# Nanobody variants against a phage integrase

The target is a phage integrase from Pseudomonadota, possibly a single domain of it.

Target sequence: MVRGVYIERAPSERLTVSASLDRYLAEVTPIKKPTTQRAEQVRAETLRSHFGKYSLAAITAEMVATFRDTRLAKGKSNSTVRLDLALLGHLFTTVNLLPANGRQEGRF

Starting nanobody, numbered sequentially along the chain: QLQLVESGGGLVQAGGSMRLSCAASASLISYATGWHRQAPGKQRELVAAISSLAINHDDSVKGRFTISRDNTKNTVYLQMNSLKVEDTAVYYCARVGSSSSGYLYWGQGTQVTVSS

Predicted structure:
């Protein structure tokens, strides 16, 4: 399921999760209310620790299931894990909405 | 080092309008930029923010203030209409850092005073 969506996406999904989080934290998170900003910073670090070195295109359903199972086994609530994974999903959406790498849009 | 310079503040009558400008020494593309304000005795608060993806205005200014950006001039604006005495504050322009949602680069501020 998730891999089929990745395969159909533009080359910008080659960005690492870490790099995609940096863009999200620079362009999306600061627009939101302060309490949401702090929560997203925490979720971003959780995602970075588990997925940061992988490209968005490399994230598989098996990796997501392993993440969920591991987090639940350590006592995290379903809600916490759902919010972590929602942010991961937003990275794919954000990549499609931004100019393909700001440098590619209007290099000087 | 990124530098931000605010201008356009001053004294204005309640109900009036004013436009603030924030000139940046480098591109603002790929970063959220916002206007914050600090009234005497209060904490600095976000008024409005803009990025390539979104615009947000605090509920207290929604409908009266409009943030905009001109990327060719590296300049962010705050159009303030229907000004109220409670809008009196020092207004600061700020841009986020590259790896954080926190506003790390601040201008020196411009005073806005709204008299009744």
């Amino acid at each position: 399921m998730v891999r089929g969506v990745y395969i159909e996406r533009a080359p910008s999904e080659r960005l690492t999760v870490s790099a995609s989080l940096d863009r999200y934290l620079a362009e999306v998170t600061p627009i939101k209310k302060p309490t949401t900003q702090r929560a997203e910073q925490v979720r971003a670090e959780t995602l970075r620790s588990h997925f940061g070195k992988y490209s968005l295109a490399a994230i598989t359903a098996e990796m997501v299931a392993t993440f969920r199972d591991t987090r639940l086994a350590k006592g995290k609530s379903n809600s916490t894990v759902r919010l972590d994974l929602a942010l991961l999903g937003h990275l794919f959406t954000t990549v499609n909405l931004l100019p393909a790498n700001g440098r590619q849009e209007g290099r000087f | 080092q990124l530098q931000l310079v605010e201008s356009g503040g001053g004294l204005v009558q309640a109900g009036g309008s004013m436009r603030l400008s924030c000139a940046a020494s480098a591109s603002l593309i790929s970063y959220a930029t916002g206007w914050h304000r600090q009234a005497p005795g209060k904490q600095r608060e976000l008024v409005a923010a803009i990025s390539s993806l979104a615009i947000n205005h605090d509920d207290s200014v929604k409908g009266r203030f409009t943030i905009s950006r001109d990327n060719t001039k590296n300049t962010v604006y705050l159009q303030m209409n229907s000004l109220k005495v409670e809008d009196t504050a020092v207004y600061y322009c700020a841009r986020v850092g590259s790896s954080s949602s926190g506003y790390l680069y601040w201008g020196q501020g411009t005073q806005v005073t709204v008299s009744s």

All structures and binding outcomes here are computed predictions, and none has been checked by measurement.

## 1. S99N

With S99N in CDR3, the nanobody is predicted to bind more tightly than the start. The starting design cannot be placed reliably on the target, whereas this variant can. The binder's N99 makes no consistent target contact, however, so direct contacts do not explain the gain. The change is carried forward.

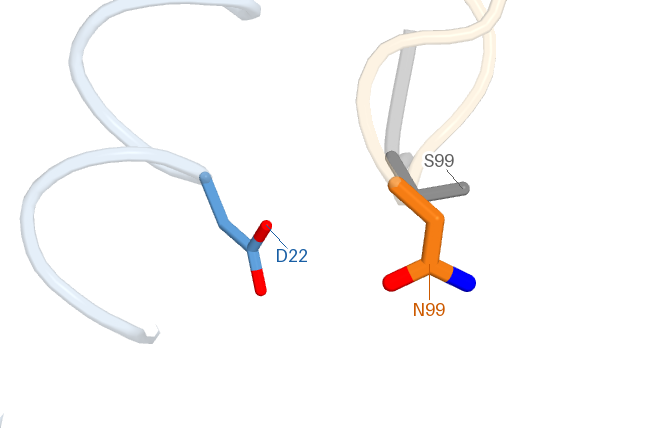
The binder's S99N change near target D22, with the old side chain in gray, the new one in orange and the target in blue. Each close-up shows one of several predicted models, with close polar atoms joined by dashes; the text goes by what most predictions agree on, which may be fewer bonds.

## 2. Y103R

Y103R, also in CDR3, ranks worse than the best design so far. The binder's tyrosine rests against target P30 and hydrogen bonds to its backbone; with arginine, the binding arrangement becomes uncertain. Aromatic rings stack well against proline, and a flexible, charged side chain is probably a poor substitute. Y103 stays.

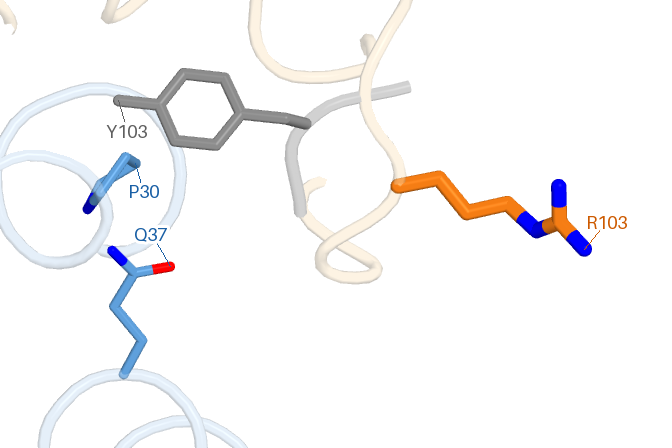
Y103R laid onto the earlier design's pose, with target P30 and Q37.

## 3. S52G and Y103R

Combining S52G in CDR2 with Y103R gives a variant that comes out far behind in the prediction. Beforehand, the binder's S52 backbone hydrogen bonds to target E27 and its Y103 engages target P30; afterwards, no reliable complex emerges. The drop exceeds that of Y103R alone, suggesting that glycine adds a cost, perhaps by loosening the loop. Neither change is kept.

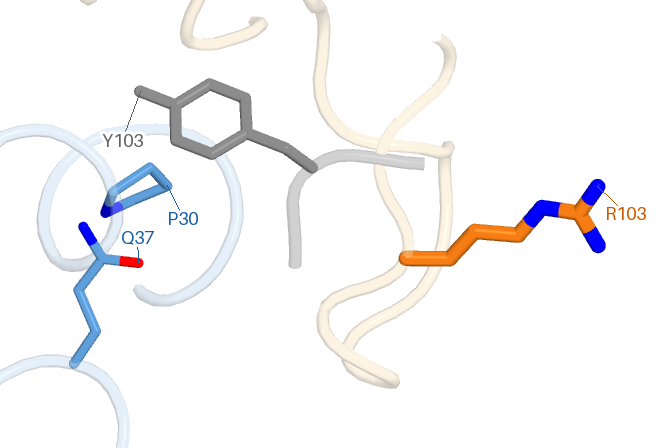
The Y103R change of this variant, overlaid on the earlier design's pose beside target P30 and Q37.

## 4. N56P

Predicted affinity is far lower with N56P in CDR2. The binder's asparagine lies against target I31 and hydrogen bonds to its backbone, while the proline variant has no well-defined placement. Proline cannot donate a hydrogen bond and also restricts the backbone, and either could account for the loss. N56 is retained.

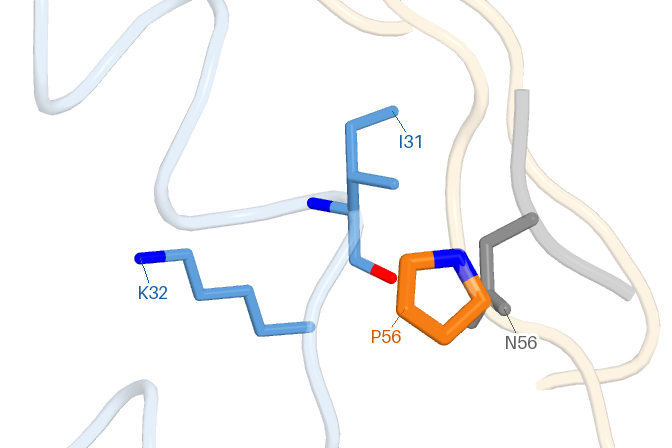
N56P superimposed on the earlier design's pose, with target I31 and K32.

## 5. S30K

S30K in CDR1 leaves predicted affinity about the same. Serine and lysine both only graze target A26 and E27. Although lysine could in principle pair with the glutamate, no salt bridge appears in the model, so a nearby opposite charge does not guarantee a gain. The change is set aside.

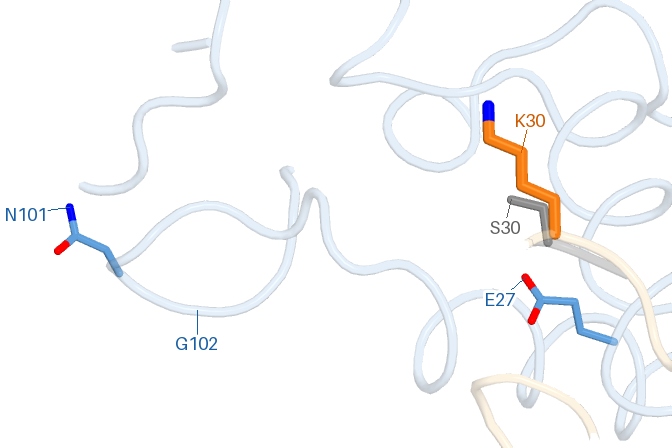
S30K with target E27, N101 and G102.

## 6. S30G

At the same position, S30G comes out ahead in the prediction. Glycine touches target A26 and E27 as lightly as serine does, but the binder's S52 now rests against target P99. The benefit may be indirect: glycine permits backbone shapes that serine and lysine disfavor, which could help the neighboring loop settle. The best design so far now carries S30G and S99N.

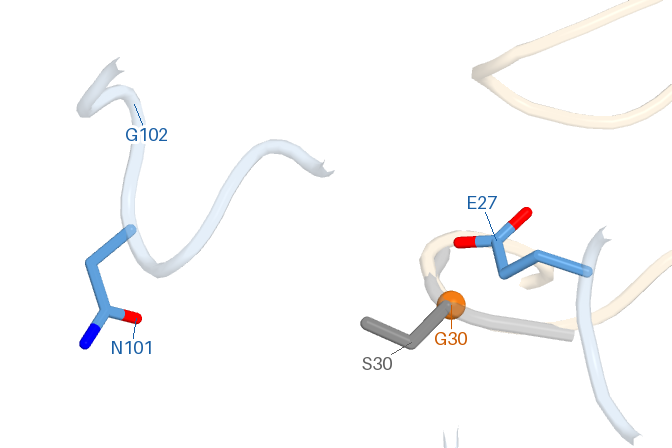
S30G shown alongside target E27, N101 and G102.

## 7. I50D and Y103D

The variant with I50D in CDR2 and Y103D in CDR3 is predicted to bind far more weakly. The binder's I50 only brushes target I31, while its Y103 both stacks on target P30 and bonds to that backbone. With the aspartates, no dependable arrangement is found. Lost hydrophobic surface and added negative charge near an acidic target helix are both plausible causes, but the changes cannot be separated here. Both are dropped.

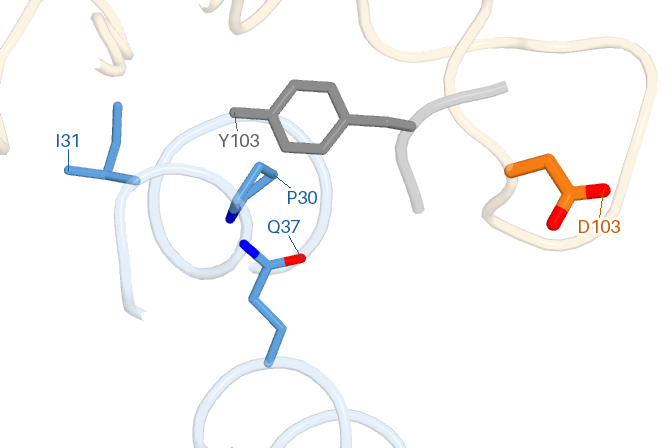
Y103D laid over the earlier design's pose, with target P30, I31 and Q37.

## 8. S52Y

S52Y ranks far worse than the best design so far. The binder's serine fits against target P99 while its backbone hydrogen bonds to target E27. The tyrosine variant cannot be positioned with confidence, probably because the ring is too large for this close approach of CDR2. S52 stays.

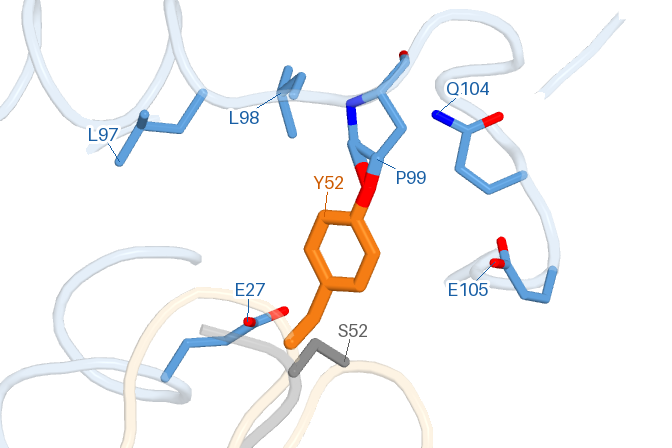
S52Y among target E27, L97, L98, P99, Q104 and E105.

## 9. S51H

Next door in CDR2, S51H lowers predicted affinity sharply. The binder's serine hydrogen bonds to the backbone of target E27 and nestles against target E27 and I31. Histidine leaves the complex poorly defined. Its ring can form hydrogen bonds, but likely cannot fit where a short hydroxyl side chain reaches the backbone. The change is not kept.

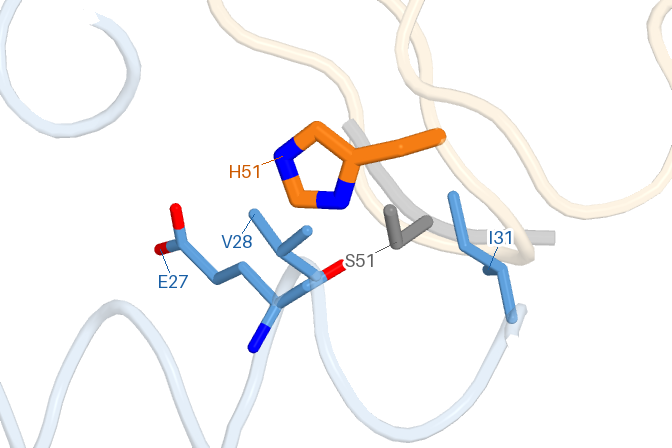
S51H beside target E27, V28 and I31.

## 10. I50Y

I50Y falls far behind in the prediction. The binder's isoleucine has only marginal contact with target I31, yet the tyrosine variant has no reliable placement, so that contact explains little. Isoleucine may instead support the shape of CDR2 in a way that neither a bulky ring nor a charged group can. I50 remains.

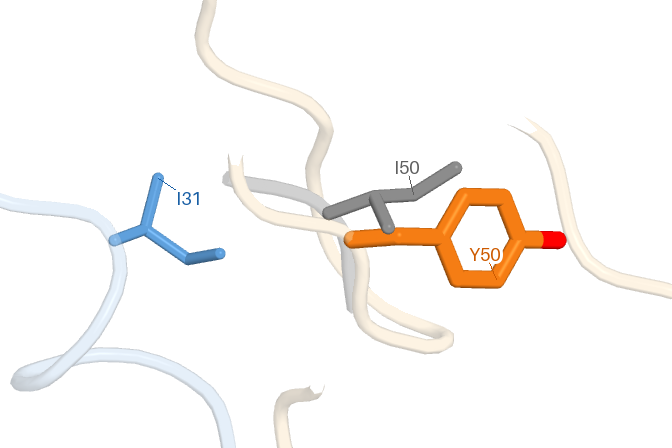
I50Y with target I31.

## 11. G30S and L53H

Together, G30S in CDR1 and L53H in CDR2 rank far worse. Before the changes, the binder's G30 skims target A26 and E27, and its L53 lies against target L97 and L98; after them, the binding mode is uncertain. G30S undoes an earlier gain, and polar histidine probably suits a leucine patch poorly, but L53H is not tested alone. Neither is carried forward.

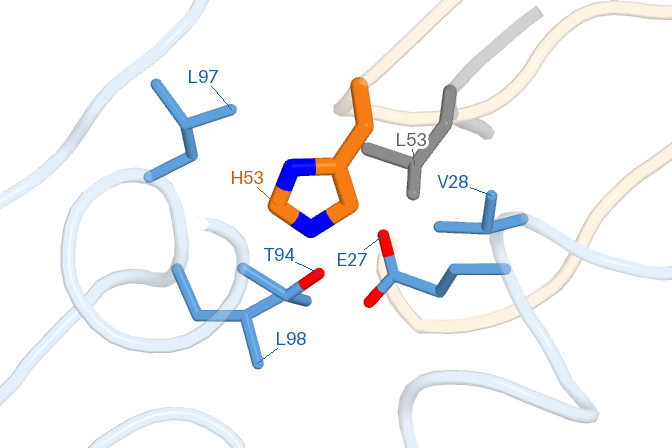
L53H with target E27, V28, T94, L97 and L98.

## 12. Y103F

With Y103F, the nanobody is predicted to bind more weakly. Phenylalanine still covers target P30 but lacks the hydroxyl that bonds to its backbone, and the binder's S52 loses contact with target P99. This suggests that a ring alone is enough to hold the binder in place, while a hydrogen bond donor on it adds something further. Tyrosine is retained.

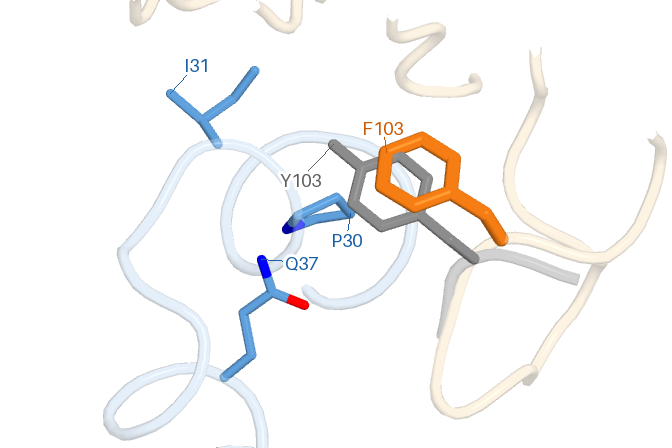
Y103F near target P30, I31 and Q37.

## 13. V96A and Y103W

Predicted affinity is lower when V96A and Y103W are combined in CDR3. The binder's V96 touches target A26 and P30, whereas alanine reaches only P30. Tryptophan lies against target P30 without tyrosine's hydrogen bond to the backbone.

The binder also shifts. Its A32, L46 and L53 gain contact with target E27, I31 and V28, respectively, while its S52, L53 and S100 lose contact with target P99, L97 and L25. This variant alone cannot assign the loss to either change, and the pair is not adopted.

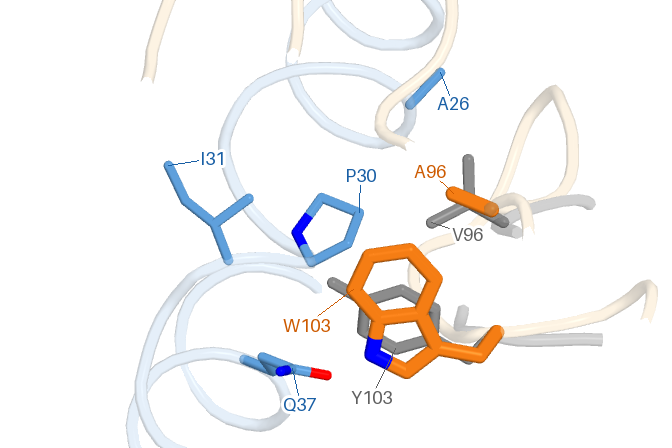
V96A and Y103W with target A26, P30, I31 and Q37.

## 14. Y31N

Y31N in CDR1 comes out behind in the prediction. Both side chains make only glancing contact with target A26 and E27, but the binder's S52 no longer meets target P99. The local contacts do not explain the result; the tyrosine may help organize the binder's loops. Y31 stays.

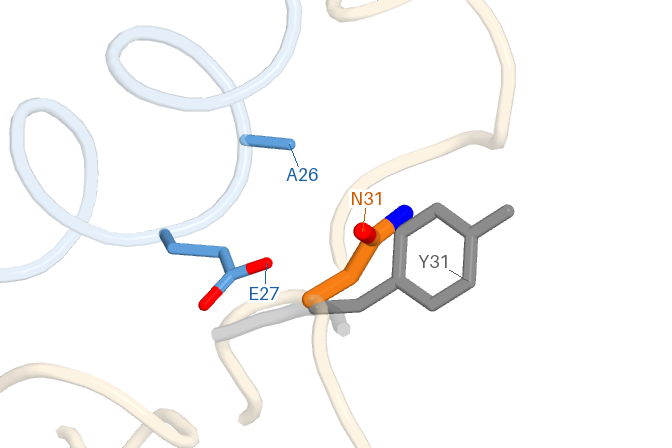
Y31N next to target A26 and E27.

## 15. Y103W

On its own, Y103W is predicted to bind more tightly than the best design so far. Tryptophan keeps the contact with target P30 and exchanges the bond to that backbone for one to target Q37. The binder shifts, and its S52 gains a further hydrogen bond to target E27. Like tyrosine, tryptophan offers a ring with a donor, which appears to suit this site.

Variant 13 differs from this one only by V96A, so shortening the valine accounts for its poorer showing, possibly through the lost contact with target A26. Y103W is carried forward.

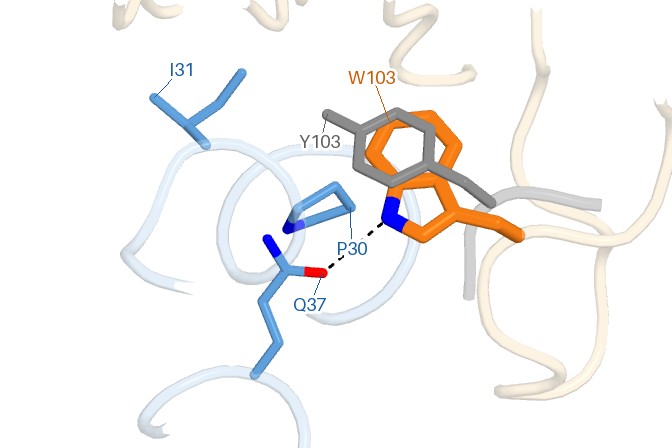
Y103W alongside target P30, I31 and Q37.

## 16. S52I

S52I gives a far lower predicted affinity. The binder's serine now hydrogen bonds to target E27 through both backbone and side chain, while the isoleucine variant yields no trustworthy arrangement. Isoleucine removes the hydroxyl and adds branched bulk. Taken with the glycine and tyrosine variants, this points to a need for a small polar side chain. S52 is kept.

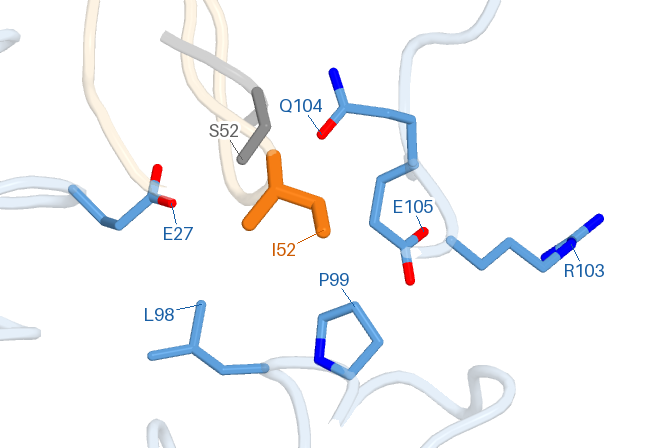
S52I among target E27, L98, P99, R103, Q104 and E105.

## 17. A32G and S51T

A32G in CDR1 together with S51T in CDR2 ranks better. The binder's G32 keeps the backbone-to-backbone hydrogen bond with target A26 but gives up alanine's contact with target P30. Its T51 preserves serine's bond to the target E27 backbone and the contacts with target E27 and I31, and now reaches P30 too. Elsewhere, the binder's S100 trades a hydrogen bond to target D22 for a bond and close contact with target E45.

Threonine's extra methyl group may fill space that alanine vacates, though neither change can be credited separately. Both are kept.

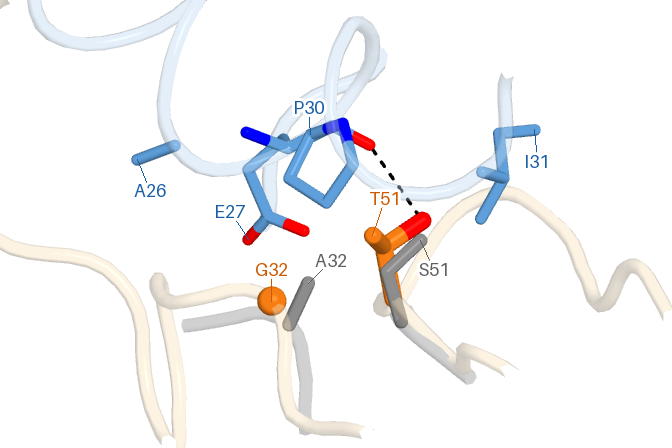
S51T and A32G with target A26, E27, P30 and I31.

## The final design and what the target favors

The best design overall carries S30G, A32G, S51T, S99N and Y103W. It ranks far better than the start, and its interface is predicted with moderate confidence.

Final sequence: QLQLVESGGGLVQAGGSMRLSCAASASLIGYGTGWHRQAPGKQRELVAAITSLAINHDDSVKGRFTISRDNTKNTVYLQMNSLKVEDTAVYYCARVGSNSSGWLYWGQGTQVTVSS

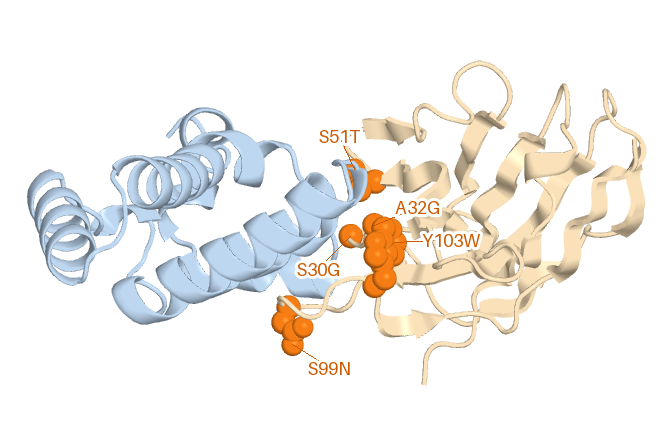
The whole final complex, with the target in pale blue, the binder in pale orange and the side chains that differ from the start as orange spheres.

The predictions favor a binder that grips the helical stretch of target A26, E27, P30 and I31, combining close packing with hydrogen bonds to its backbone. CDR2 carries much of this. It does best with small hydroxyl side chains at 51 and 52 facing target E27, leucine at 53 against target L98, and asparagine at 56 bonding to target I31. The binder's A49 and framework L46 add contacts with target I31 and P34.

In CDR3, the predictions favor valine at 96 across target A26 and P30, and an aromatic hydrogen bond donor at 103, preferably tryptophan, which spans target P30 and Q37. The binder's S100 bonds to target E45 and R48. CDR1 works through its backbone, with G30 and G32 bonding to target E27 and A26.

The predictions disfavor bulky side chains at binder positions 51 and 52, proline at 56, alanine at 96, and a charged residue or a ring without a donor at 103. They also favor keeping the binder's Y31, I50 and N99, which matter despite making little or no direct contact with the target.